Researcher: The target is a winged helix family transcriptional regulator from Neglectibacter. Its sequence is: MQSVWLEGLELLCSKDRATLGGRQLELSHMERQLLLFLAQNPGETLTRERLLREVWGYAAMGATRTIDSHIKKLRAHMGSQGKYIVTVRGQGYRLDPPAGQVLTCECSQCDDCCAAS

The starting minibinder, 83 residues long, is: GPGQFFESEDAEFLAAMAADFEADIRRMARSGEYSRAELRRMVQELIRNYERRVREAAREGDEALRRAYQRFVNDLRRILGAV

Where does it sit?

Modeller: Its three helices face a site that includes helical target residues H29, M30, W56, T66 and H70, and the target loop from G57 to T64. All structures and binding outcomes here are predicted, not measured.

Researcher: I'll label target residues as such; the rest are the binder's. F13 rests against target H70, and R53 hydrogen-bonds to target V55's backbone. Does the F13Y, R53S design gain or lose affinity?

Modeller: It loses predicted affinity and has no reliable pose, so the start remains the working design. Serine is probably too short for arginine's bond, though the added hydroxyl may also matter.

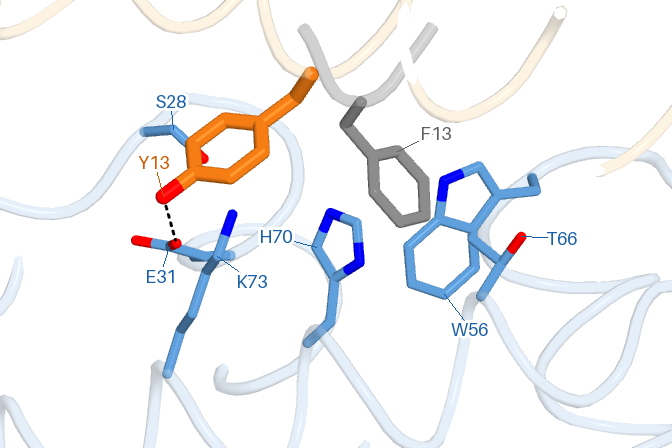
F13Y near target W56, T66 and H70, with the old side chain gray, the new one orange and target residues blue. Each close-up shows one of several predicted models, with close polar atoms joined by dashes; the text follows the consensus of the predictions, so the two can differ.

Researcher: D20 grazes target Y58, A63 and T66, while Y50 hydrogen-bonds to target W56's backbone. Do D20E and Y50F impair binding?

Modeller: Yes, predicted binding is impaired, and placement is uncertain. Phenylalanine lacks the bonding hydroxyl, a plausible cause that cannot be separated from lengthening D20.

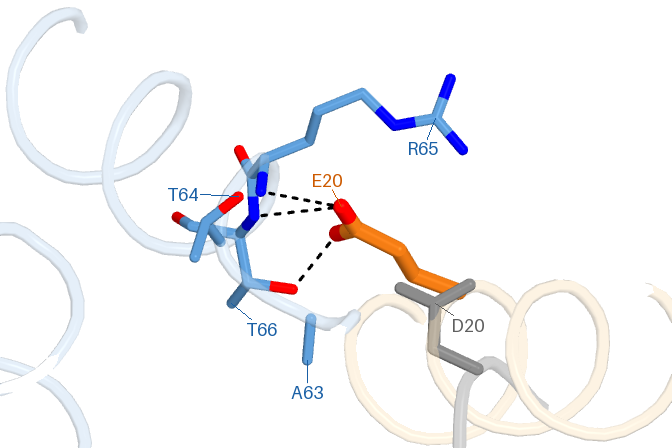
D20E beside target A63, T64 and T66.

Researcher: M17 lies against target W56 and Y58. Does M17L help or hurt?

Modeller: It helps in the prediction, giving a new working design. Leucine keeps both contacts, D24 gains a hydrogen bond to target Y58, and Y50 now presses against target W56. A less flexible, branched side chain may seat these aromatic rings better.

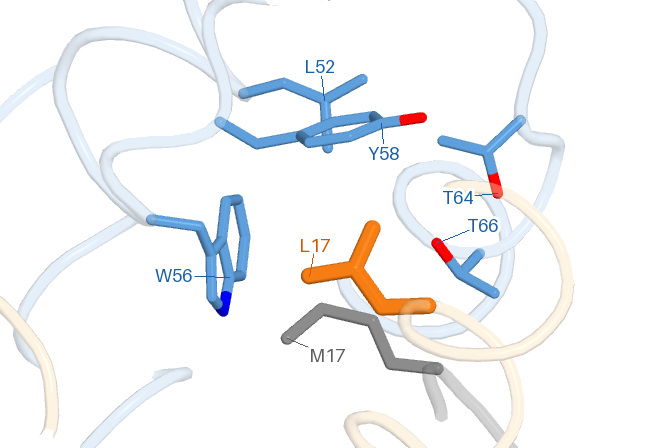
M17L with target W56 and Y58.

Researcher: L17 touches those rings, and D20 now contacts and hydrogen-bonds to target T64. How does L17G with D20F rank against the working design?

Modeller: Far below it in predicted binding, with no dependable pose. Glycine probably leaves a cavity and loosens the helix, while phenylalanine cannot make aspartate's side-chain bond.

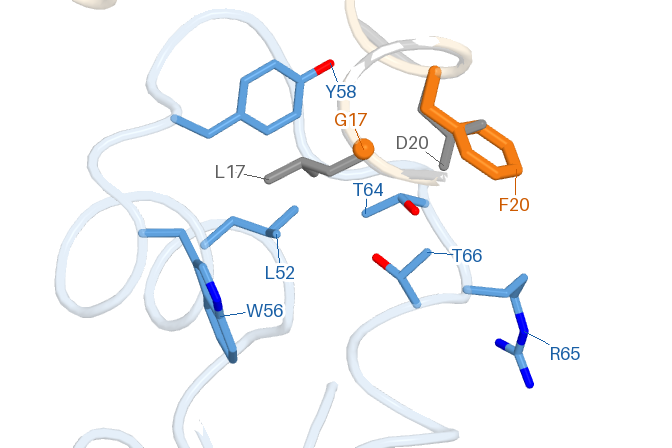
L17G and D20F overlaid on the earlier pose, near target W56, Y58 and T64.

Researcher: E9 forms a salt bridge with target K73 but lies near the like-charged target E31. L65 leans on target H29. What do E9Q and L65T do to affinity?

Modeller: They reduce predicted affinity, leaving the pose unresolved. Glutamine would sacrifice attraction along with repulsion, and threonine offers less nonpolar surface. Either could be responsible.

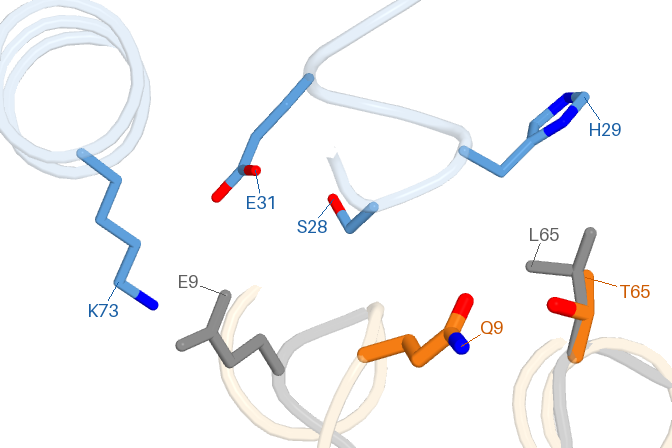
E9Q and L65T overlaid on the earlier pose, near target H29, E31 and K73.

Researcher: D10 hydrogen-bonds to target S28 and target M30's backbone, L17 meets target W56 and Y58, and D20 bonds to target T64. Do D10Y, L17F and D20Y improve on the working design?

Modeller: No, predicted binding declines sharply, and no clear pose emerges. Three large rings could crowd the interface while removing both aspartates' bonds.

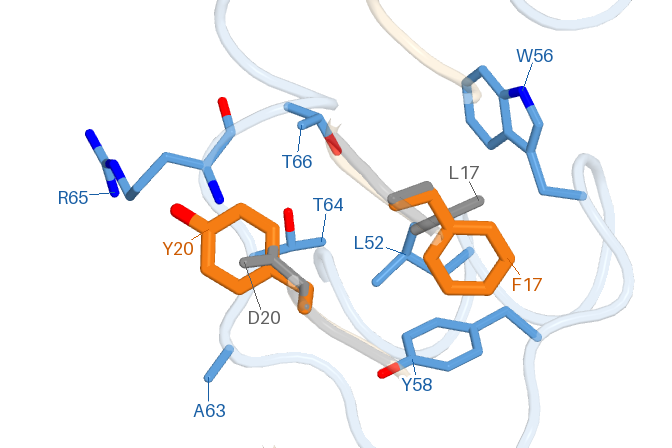
L17F and D20Y overlaid on the earlier pose, near target W56, Y58 and T64.

Researcher: F13 nestles among target W56, T66 and H70, and Y69 hydrogen-bonds to target H29. Does F13N with Y69W gain or lose affinity?

Modeller: It loses a great deal of predicted affinity and cannot be placed reliably. Small, polar asparagine probably cannot replace the ring's packing, and tryptophan's bulk may contribute.

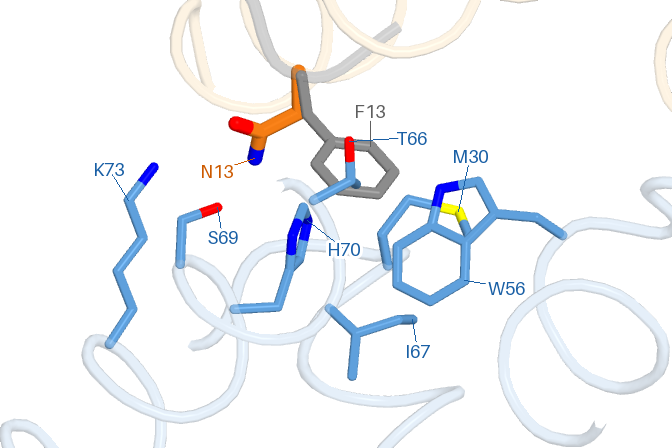
F13N among target M30, W56, T66 and H70.

Researcher: E9 pairs with target K73, L17 touches target W56 and Y58, and L46 covers target G57 and Y58. Do E9D, L17F and L46A impair binding?

Modeller: Yes, severely in the prediction, with no trustworthy pose. Both designs containing L17F fare badly, suggesting limited room there, although neither isolates it. Alanine may also leave the target loop uncovered.

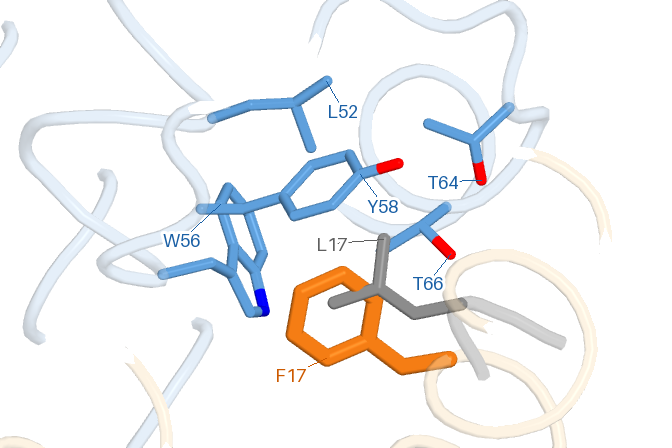
L17F beside target L52, W56 and Y58.

Researcher: R27 only brushes target M61, while E9 bridges to target K73 and F13 meets target W56, T66 and H70. Do E9N, F13Y and R27E help or hurt?

Modeller: They hurt predicted binding greatly, and the arrangement is uncertain. Losing the salt bridge or burying a hydroxyl might explain it; the contacts say little about R27E.

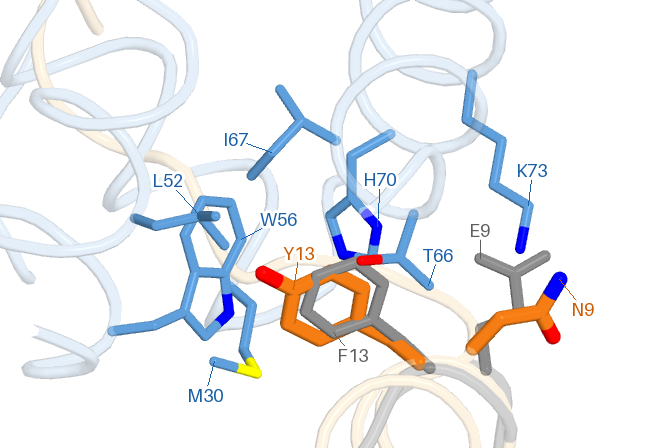
E9N and F13Y overlaid on the earlier pose, near target W56, H70 and K73.

Researcher: Neither A16 nor M42 consistently touches the target. How does A16E with M42L rank?

Modeller: Above the working design in predicted binding, so both carry forward. E16 reaches target T66, L42 grazes target A59, and E60 gains a salt bridge with target K15. The broader contact may help, but neither change can be credited alone.

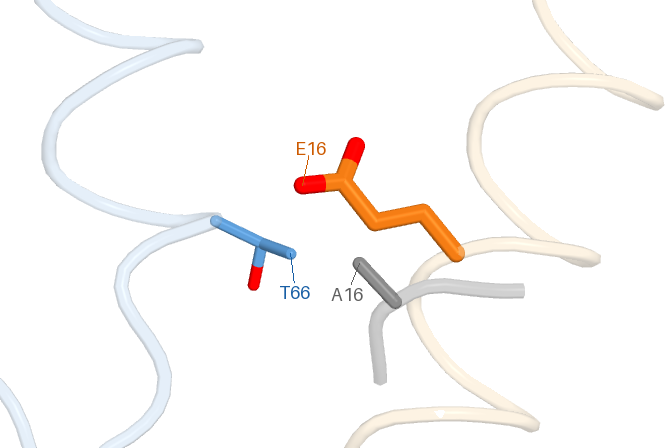
A16E beside target T66.

Researcher: F13 now contacts target M30, W56, T66 and H70; F21 covers target Y58 and A60; L65 meets target H29. What do F13S, F21I and L65Y do to affinity?

Modeller: They reduce predicted affinity steeply. S13 scarcely reaches target H70, and I21 keeps only target Y58. Y65 contacts target S28 and H29, bonding to the latter's backbone, while D20 loses its backbone bond to target Y58. Removing two rings apparently outweighs any new contacts.

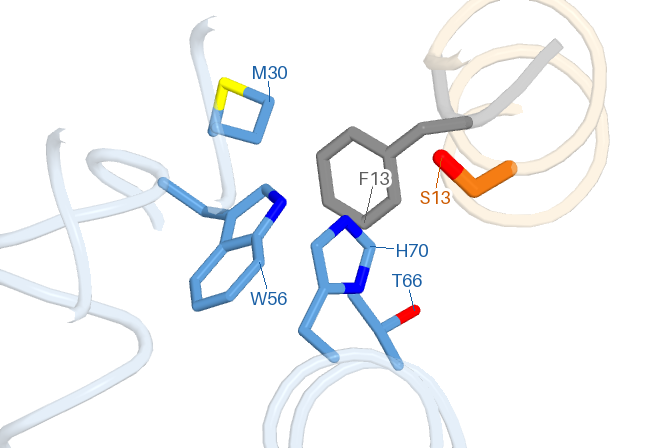
F13S among target M30, W56, T66 and H70.

Researcher: Y34, in a loop, skims target M61. Y50 rests on target W56 and bonds to its backbone. Do Y34Q and Y50F improve binding?

Modeller: No, predicted binding declines. Q34 has no stable contact, and F50 keeps the packing without the bond. D20's backbone bond to target Y58 and L46's contact with target G57 also disappear. Both Y50F designs suggest the hydroxyl matters, though each includes another change.

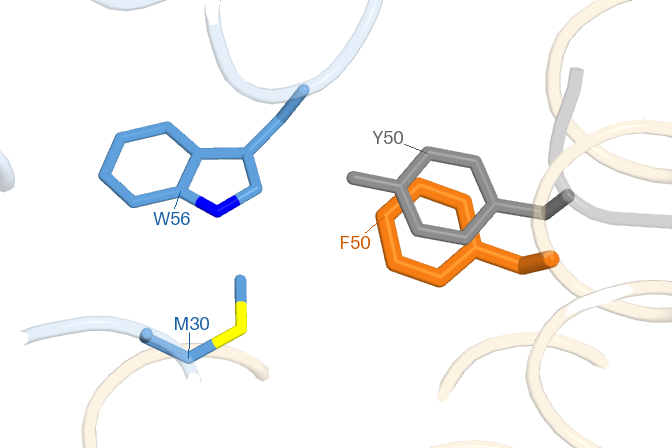
Y50F with target M30 and W56.

Researcher: E9 sits near target E31, F21 against target Y58 and A60, and L46 against target G57. Does the E9D, F21Y, L46F design gain or lose affinity?

Modeller: It gains predicted affinity and becomes the working design. Y21 spans target Y58 to A60, hydrogen-bonding to target A59's backbone and, through its own backbone, to target Y58. F46 covers target G57 to A59. D9 bridges to target K73, still near target E31. Fuller coverage of the loop plausibly helps, though the contributions are not separable.

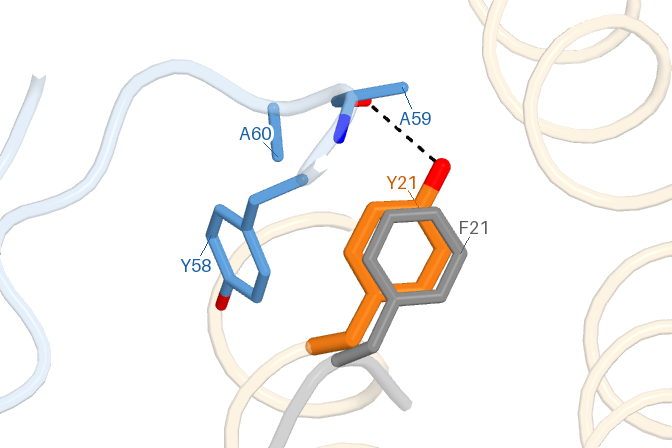
F21Y alongside target Y58, A59 and A60.

Researcher: D10 hydrogen-bonds to target S28 and the backbones of target H29 and M30, also touching the latter. Does D10E impair binding?

Modeller: Yes, predicted binding is impaired. E10 still touches target M30 but loses those bonds, and E60's bridge to target K15 goes too. With charge unchanged, the extra methylene probably pushes the carboxylate out of position.

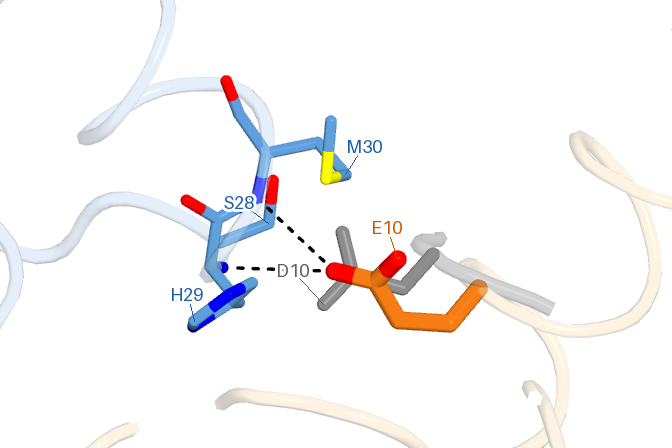
D10E beside target S28, H29 and M30.

Researcher: E16 now only grazes target T66, while Y21 lies along target Y58 to A60. Do E16Y and Y21Q help or hurt?

Modeller: They hurt predicted binding badly, leaving no credible pose. Glutamine likely cannot replace the ring's broad contact with the loop; E16Y's share is unclear.

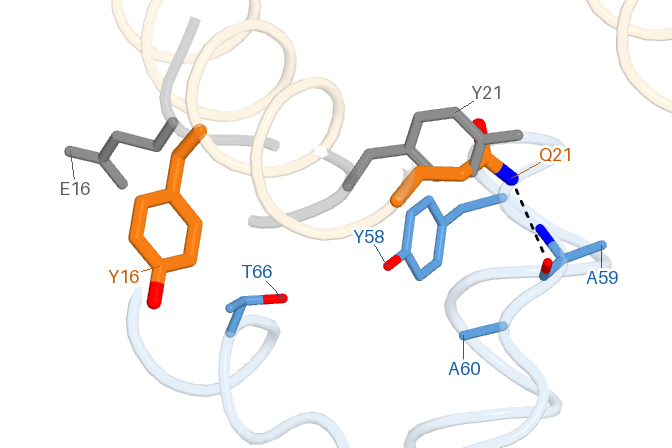
E16Y and Y21Q with target Y58, A59, A60 and T66.

Researcher: F5 and A64 make no lasting target contact, and Y69 now just brushes target H29 and M30. How does the F5Y, A64V, Y69F design rank?

Modeller: Above the working design in predicted binding, so all three stay. F69 and Y50 now settle against target M30, while D10 stops packing there. Dropping the hydroxyl may suit that nonpolar methionine. Y5 and V64 make no steady contact, leaving any contribution unexplained.

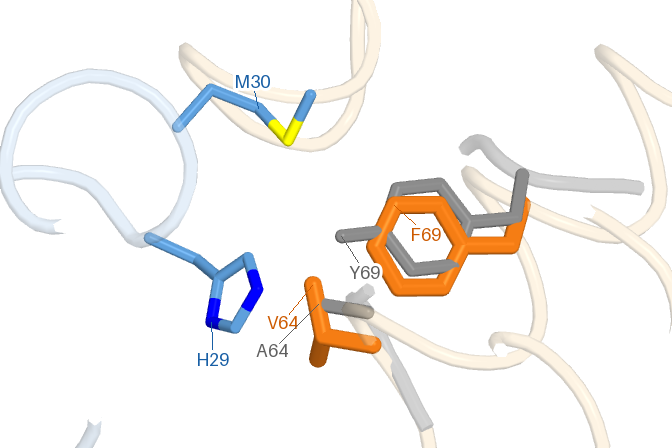
Y69F and A64V with target H29 and M30.

Researcher: Which design is best overall?

Modeller: That one, predicted to bind far better than the start. It carries F5Y, E9D, A16E, M17L, F21Y, M42L, L46F, A64V and Y69F. Its sequence is: GPGQYFESDDAEFLAELAADYEADIRRMARSGEYSRAELRRLVQEFIRNYERRVREAAREGDEVLRRAFQRFVNDLRRILGAV

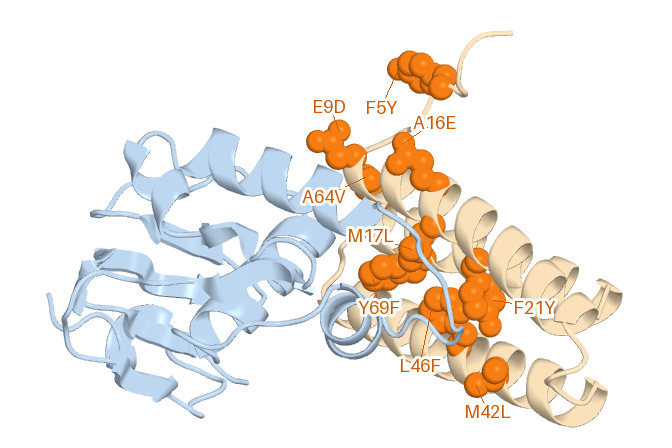
The final complex, with the target pale blue, the binder pale orange and side chains differing from the start as orange spheres.

Researcher: What does this target want from a binder?

Modeller: The predictions favor nonpolar packing edged with precise hydrogen bonds. F13 fits among target M30, W56, T66 and H70, medium-sized L17 meets target Y58, and aromatic Y21 and F46 cover the target loop. L65 and F69 rest against target H29 and M30. The favored polar groups are a short aspartate at 10 for target S28 to M30, D20 for target T64, and Y50's hydroxyl and R53 for the backbones of target W56 and V55.

The predictions discourage lengthening D10, small polar residues at 13 or 21, tyrosine at 13, glycine or phenylalanine at 17, rings at 20, and removing Y50's hydroxyl. Only M17L and D10E are isolated changes, so the other preferences are more tentative.